Interviewer: The target is a RimJ/RimL family protein N-acetyltransferase from Mucilaginibacter, possibly one domain of it: MLDPLYLETRQLRLNPIDAAELLRYRDLITEVFELFSDAETLHFIPEKKLNHLAEAEQWLKAAILSAHSGRNVIHLITDKSSGRLAGIVDIIPPAVAREHYRLGYYPFFIEFYLKAEYKGKTLMSKLLPKILQALEAQGIPKVAAVVNRRNYAASKLLAKCGFHYREPFDVLQDFYEFTQVA

The starting design is a 93-residue minibinder: MTVKEQVEKGLEALIIYVDLYTEYQKNQKKKGFKTDEGFLVRLNEGAKEFKKELEKLRDEYGDEEAEEFSIAIEIDKDNNPTYSVSVKLKKKN

Predicted complex (target, then binder):
Amino acid sequence: MLDPLYLETRQLRLNPIDAAELLRYRDLITEVFELFSDAETLHFIPEKKLNHLAEAEQWLKAAILSAHSGRNVIHLITDKSSGRLAGIVDIIPPAVAREHYRLGYYPFFIEFYLKAEYKGKTLMSKLLPKILQALEAQGIPKVAAVVNRRNYAASKLLAKCGFHYREPFDVLQDFYEFTQVA
Amino acid sequence: MTVKEQVEKGLEALIIYVDLYTEYQKNQKKKGFKTDEGFLVRLNEGAKEFKKELEKLRDEYGDEEAEEFSIAIEIDKDNNPTYSVSVKLKKKN
């Protein structure tokens, strides 16, 4: 069972979607919608697009229930200076990945998304190592990420954080893997 | 923000939380999964008591400014809902 993560860097806070977040429920819905309706943010993941605030509310509810059900755990990335949503991190266990992908091997997967204004500022390169260390501490030494081949910023970030190219994932995407050393 | 305003947000969050887990429990039962038959009773009785706790805070401190206000609504490993609130009032001047 995956324990939710509570982590900080100087600028960002990472936490699951807990009851404290519901105190700003309507604002959070709007911010989730902004994240998943921005064309620049969604360039390599157009299937994540939300078209209406009601869809963002349903997304938020499903994310809370997913963690409760022992499935993937979605974490919010908050800009500490503004208190606003900067992005999300989704940590996906093997059993969930098996339902969606046909692979010969199912590690834990990580997906992350930042709003465009937070890209290119080394923010994720400081947060991702902390995430990996926290996962290793829970007995999760191997973590995978899948990246569109043309998303050079993401692949460079992964390499900087110790991920290695492993193999093609499908016609458009590559499979990267991090394994905790010693 | 005043305690009154924070309590109103907390009461809304409580309603959202209870509705979400009620829908979840009903959906699990529709899918034929074995469910904890007493869960909804515990959820609603706990929510009723927590609502009273929040309302007491509003009645007693409603016009005071809150320096900190937080709630925790969680389902523990034994499938029991838990509810708590923490308030720190803004001091004096």
């Amino acid at each position: 069972m995956l324990d939710p993560l509570y982590l900080e860097t100087r600028q960002l806070r990472l936490n699951p979607i807990d009851a404290a977040e519901l105190l700003r429920y309507r604002d959070l819905i709007t911010e989730v919608f902004e994240l998943f309706s921005d064309a620049e943010t969604l360039h390599f993941i157009p299937e994540k697009k939300l078209n209406h605030l009601a869809e963002a509310e349903q997304w938020l509810k499903a994310a809370i229930l997913s963690a409760h059900s022992g499935r993937n755990v979605i974490h919010l990335i908050t800009d500490k200076s503004s208190g606003r949503l900067a992005g999300i991190v989704d940590i996906i266990p093997p059993a969930v990945a098996r339902e969606h992908y046909r692979l010969g091997y199912y590690p834990f997967f990580i997906e992350f998304y930042l709003k465009a204004e937070y890209k290119g500022k080394t923010l994720m390169s400081k947060l991702l190592p902390k995430i990996l260390q926290a996962l290793e501490a829970q007995g999760i030494p191997k973590v995978a990420a899948v990246v569109n081949r043309r998303n050079y910023a993401a692949s460079k970030l992964l390499a900087k954080c110790g991920f290695h190219y492993r193999e093609p994932f499908d016609v458009l995407q590559d499979f990267y893997e991090f394994t905790q050393v010693a | 923000m005043t305690v009154k305003e924070q309590v109103e947000k907390g009461l809304e969050a409580l309603i959202i939380y209870v509705d979400l887990y009620t829908e979840y429990q009903k959906n699990q039962k529709k899918k034929g999964f074995k469910t904890d038959e007493g869960f909804l009773v515990r959820l609603n009785e706990g929510a009723k008591e927590f609502k009273k706790e929040l309302e007491k805070l509003r009645d007693e401190y409603g016009d005071e400014e809150a320096e900190e206000f937080s709630i925790a609504i969680e389902i523990d490993k034994d499938n029991n809902p838990t509810y708590s609130v923490s308030v720190k009032l803004k001091k004096k001047n």

Where do they meet?

Designer: On a largely hydrophobic, helical patch of the target. From the binder's first helix, A13 meets target L22, I16 meets Y25, and L20 lies against K61, I64 and L65. Binder Y21 and Y24 cover target L65 and H68, while E12 forms a salt bridge with target R26. From the binder's first strand, F69 and I71 touch target L23, I73 touches A19, and I75 reaches H68.

All structures and binding effects here are computed, not measured. Each variant is built on and compared with the parent sequence, the best design so far.

Interviewer: Is the binder improved by K9E+E12P+A13S?

Designer: It appears not; predicted binding is far worse. In the parent, K9 grazes target L23, E12 pairs with R26 and A13 meets L22, but the variant has no reliable placement. Proline may disrupt the helix, though its effect is not isolated.

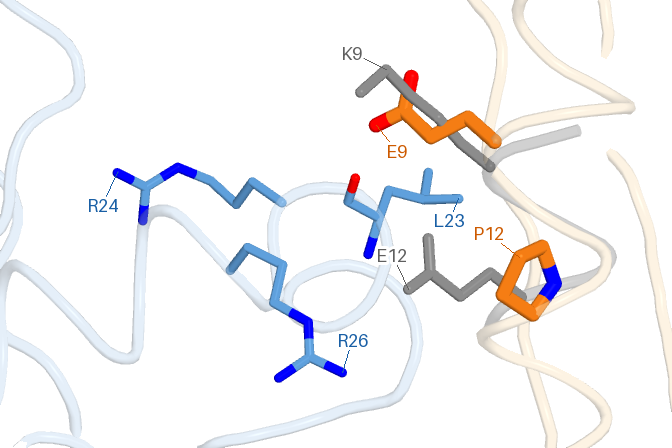
K9E and E12P overlaid on the parent pose near target L23, R24 and R26, with old side chains gray, new ones orange and target residues blue. Here and below, any dashes link polar atoms that lie close in one sampled model; the text goes by what most predictions agree on, which may be fewer bonds.

Interviewer: Up, down or flat: how does E12R+I71E affect binding?

Designer: Sharply down, in the prediction, leaving no trustworthy complex. Arginine would face the like charge of target R26, and glutamate would replace a hydrophobic contact with target L23. Either could be costly.

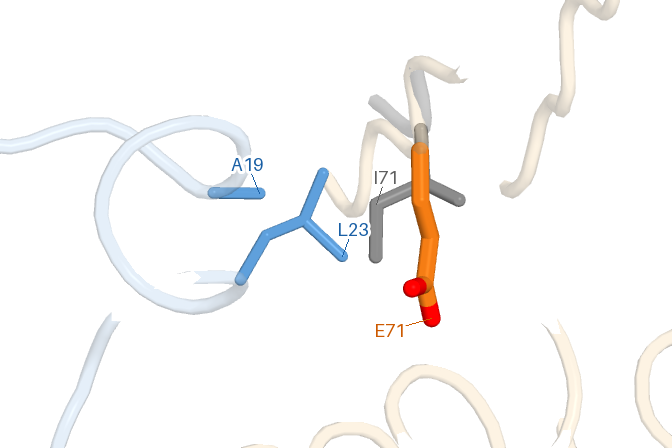
I71E overlaid on the parent pose beside target A19 and L23.

Interviewer: Does E12D+I16K weaken the interaction?

Designer: Yes, the predicted interaction is much weaker and its geometry uncertain. Aspartate has less reach toward target R26, and lysine brings a charge where isoleucine rests on target Y25, probably a poor exchange.

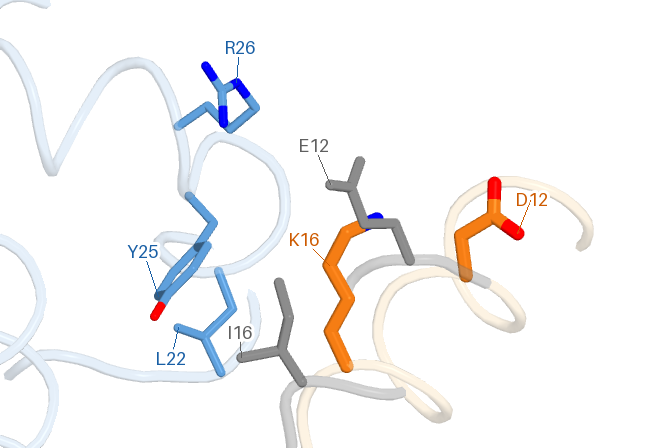
I16K and E12D with target L22, Y25 and R26.

Interviewer: What happens when the binder carries I16Y alone?

Designer: Computed binding deteriorates badly, with no convincing fit. Isoleucine sits against target Y25, and I infer that the space there cannot take a bulky ring.

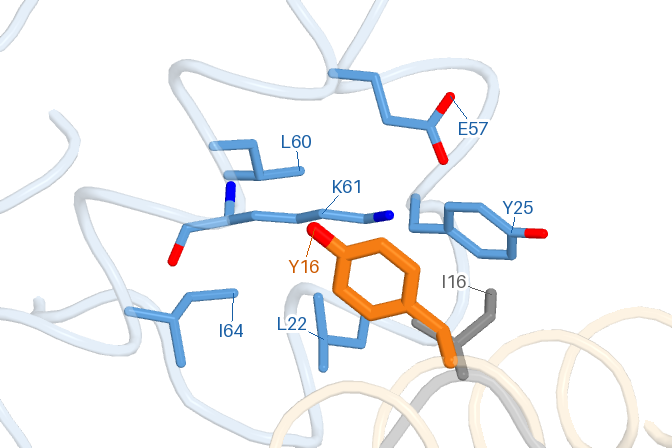
I16Y among target L22, Y25, K61 and I64.

Interviewer: Is I16V+Y21Q an improvement?

Designer: Apparently not; predicted binding worsens, and the placement becomes doubtful. Valine offers target Y25 less surface, while polar glutamine replaces the ring against target L65 and H68. Both plausibly thin the hydrophobic packing.

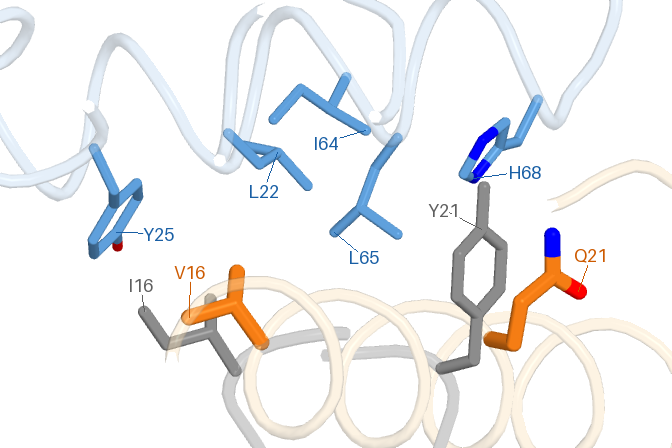
Y21Q and I16V with target Y25, L65 and H68.

Interviewer: Up, down or flat for Y24F+I71W?

Designer: Far down, by prediction, with no dependable pose. Phenylalanine lacks the hydroxyl for Y24's hydrogen bond to target S69, and tryptophan may crowd target L23. I cannot separate the two effects.

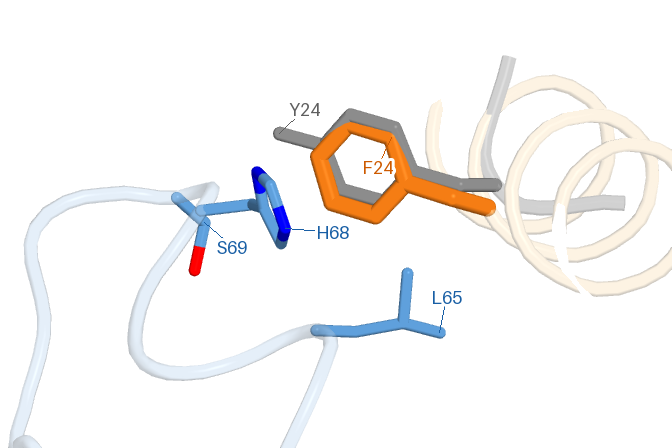
Y24F beside target L65, H68 and S69.

Interviewer: Does Y24P weaken binding?

Designer: Yes, it is expected to, and the new contacts are uncertain. The tyrosine serving target L65, H68 and S69 is gone, and proline, lacking a backbone amide hydrogen, may also distort the helix.

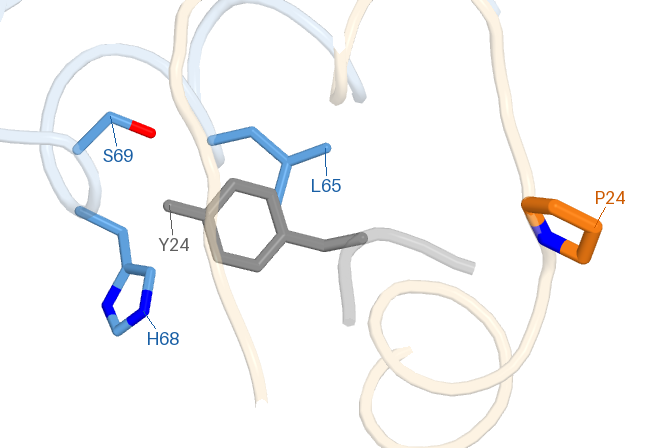
Y24P overlaid on the parent pose near target L65, H68 and S69.

Interviewer: What happens with G10A+K26E?

Designer: Predicted binding improves, so this becomes the parent sequence. The contacts don't explain it: position 10 only brushes target L23 before and after, and position 26 has no consistent partner. Alanine might steady the helix, but the charge reversal could also matter.

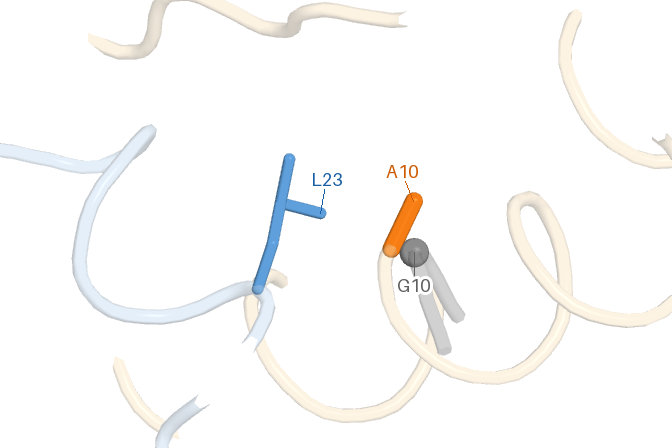
G10A beside target L23.

Interviewer: Is the binder improved by L20W?

Designer: It appears not; modelled binding falls steeply. Leucine nestles against target K61, I64 and L65, whereas the tryptophan variant finds no clear seat. Its double ring is probably too large there.

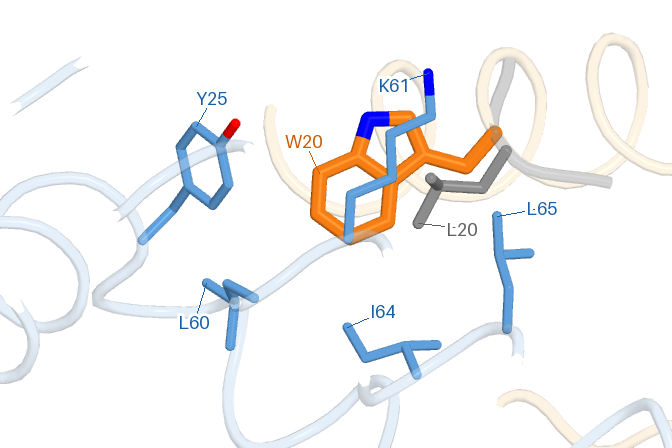
L20W among target Y25, L60, K61, I64 and L65.

Interviewer: Does A10F+E12D+Y21N send binding up, down or nowhere?

Designer: A long way down, as computed, without a credible arrangement. Phenylalanine adds bulk near target L23, aspartate shortens the acid facing target R26, and asparagine removes the ring from target H68. Any of these might contribute.

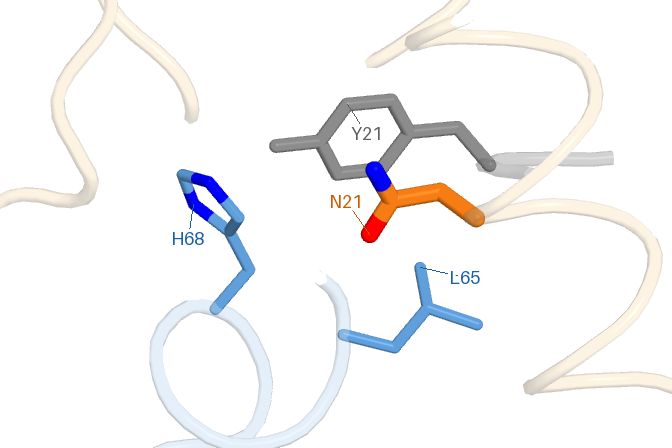
Y21N with target L65 and H68.

Interviewer: Does A13M+Y21L weaken the interaction?

Designer: Yes, the prediction is weaker. Position 13 still meets target L22 and position 21 still meets target H68, so the contacts give no clear reason. Methionine may be too long for alanine's space, or leucine may fit less well.

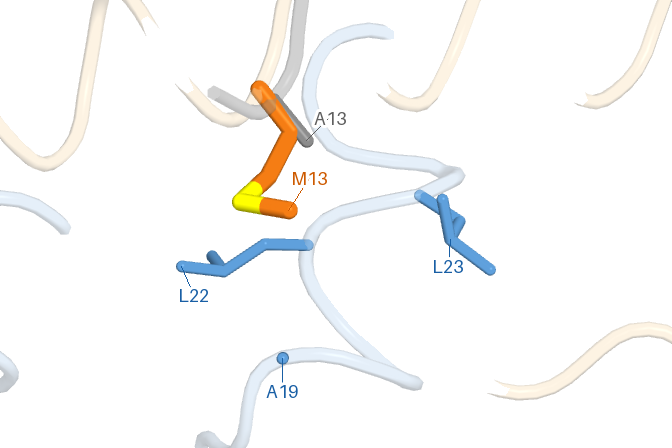
A13M near target A19, L22 and L23.

Interviewer: What becomes of binding with I16Y+Y17R?

Designer: It is predicted to deteriorate greatly. In the parent, I16 touches target Y25 and Y17 touches target A19; the variant cannot be placed reliably. I16Y is already damaging alone, so this says little about arginine.

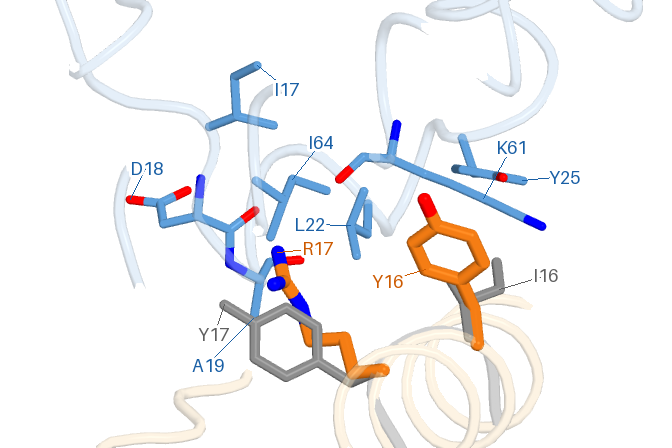
Y17R and I16Y overlaid on the parent pose near target A19, L22 and Y25.

Interviewer: Does Y21I improve the binder?

Designer: It appears so, with a large predicted gain, and Y21I joins the parent sequence. Isoleucine rests on target H68 just as tyrosine does. The partner is unchanged, so my inference is that a compact, nonpolar side chain fits this spot better than a large ring with a hydroxyl.

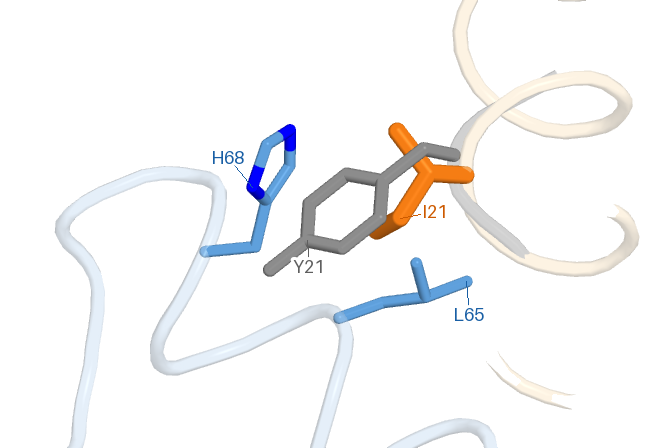
Y21I beside target L65 and H68.

Interviewer: Up, down or flat with A13I+I71Q?

Designer: Steeply down in predicted binding, with the pose unresolved. Branched isoleucine may crowd target L22 where alanine fits, and glutamine puts a polar amide where I71 covers the nonpolar target residues A19 and L23.

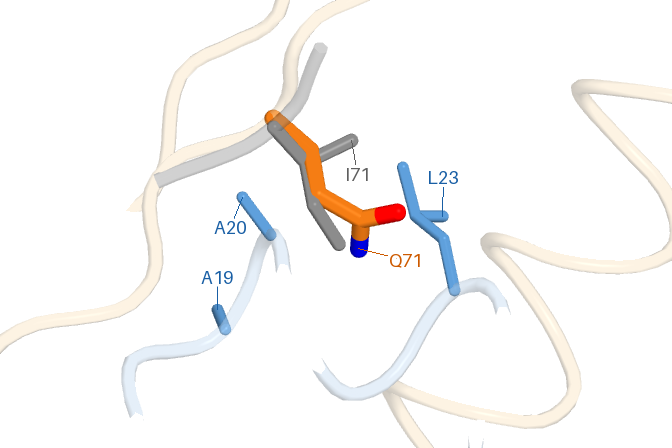
I71Q overlaid on the parent pose near target A19, A20 and L23.

Interviewer: Does F69L weaken the interaction?

Designer: No, computed binding is essentially unaffected, and the parent keeps F69. Leucine only skims target L23, where phenylalanine sits firmly, but binder A13 gains contact with that residue, perhaps compensating. The salt bridge from E12 to target R26 also disappears, suggesting it is dispensable here.

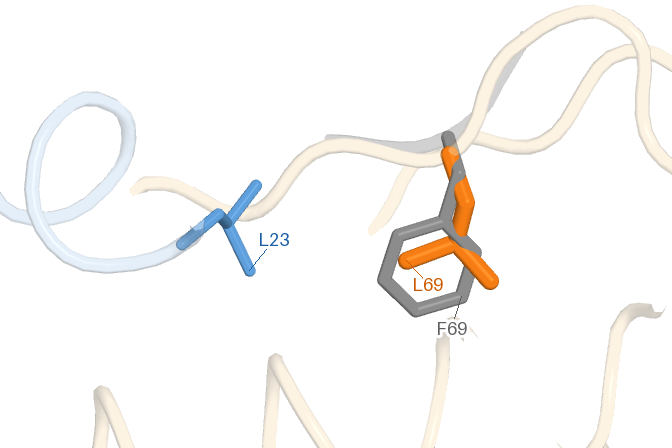
F69L beside target L23.

Interviewer: What happens when the binder carries K9T+L20Q+I21V?

Designer: Expected binding drops heavily, and no settled complex emerges. In this parent, K9 lies against target L23 and I21 against target H68, and both become shorter. I suspect the polar glutamine replacing L20 against target K61, I64 and L65, though it is not tested alone.

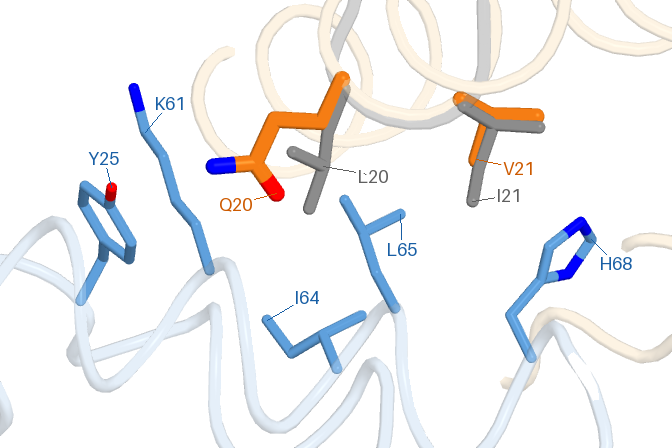
L20Q and I21V overlaid on the parent pose near target K61, I64, L65 and H68.

Interviewer: Is the binder improved by I21M+T82S+V85F?

Designer: It appears so; predicted binding strengthens, and all three enter the parent sequence. Methionine keeps the contact with target H68, and its flexible chain may adapt well to the ring. Positions 82 and 85, on the binder's second strand, make no lasting target contact before or after, but could act through the fold. The credit belongs to the set.

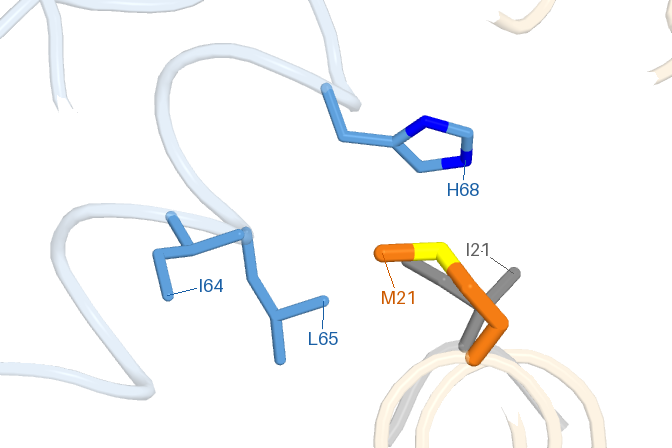
I21M with target I64, L65 and H68.

Interviewer: Up, down or flat for A10I+I16V?

Designer: Down by a wide margin, as modelled. Position 10 goes from grazing target L23 to pressing on it, while binder F69 loses its contact there. Valine still meets target Y25. Isoleucine may displace the binder's strand, but I16V also appears in an earlier weaker variant and may share the blame.

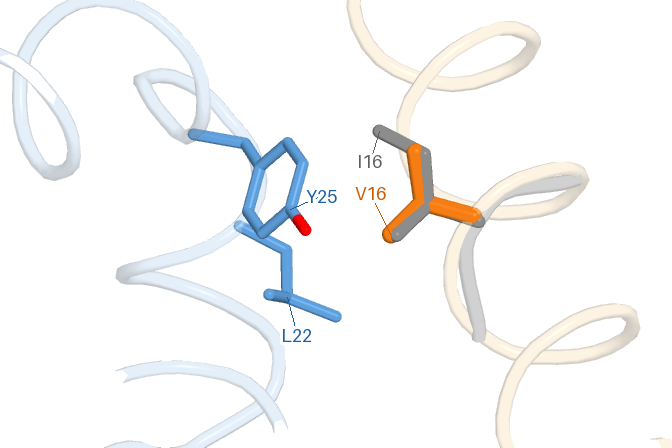
I16V near target L22 and Y25.

Interviewer: Which design comes out best overall?

Designer: The one carrying G10A+Y21M+K26E+T82S+V85F, which has a confidently modelled interface and is predicted to bind far better than the start. Its sequence is: MTVKEQVEKALEALIIYVDLMTEYQENQKKKGFKTDEGFLVRLNEGAKEFKKELEKLRDEYGDEEAEEFSIAIEIDKDNNPSYSFSVKLKKKN

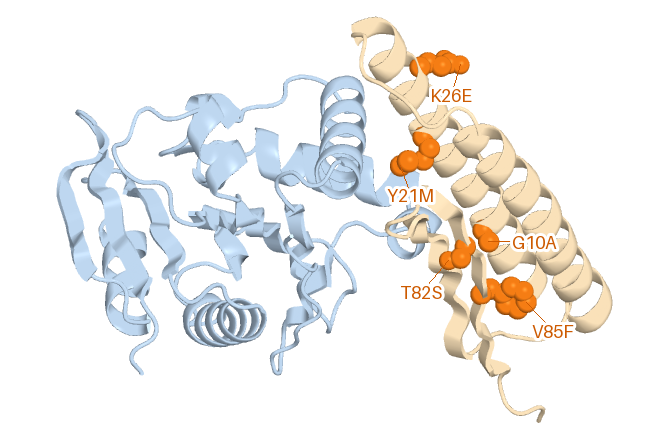
The final complex, with the target pale blue, the binder pale orange and side chains that differ from the start as orange spheres.

Interviewer: What does this target want from a binder?

Designer: The predictions favor a hydrophobic face with closely matched side-chain sizes. On the binder's helix, that means small A13 against target L22 and L23, I16 against target Y25, Y17 against target L22, and L20 against target K61, I64 and L65. Position 21 favors isoleucine or methionine on target H68, with Y24 alongside covering target L65, H68 and S69. On the binder's strand, nonpolar F69, I71 and I73 cover the patch formed by target A19 and L23, and leucine is tolerated at 69.

They disfavor large aromatics at binder positions 16 and 20, and proline in the helix. With less certainty, because those mutations come in combinations, they also disfavor bulk at 10 and 13, and polar or charged replacements at 16, 20, 21 and 71.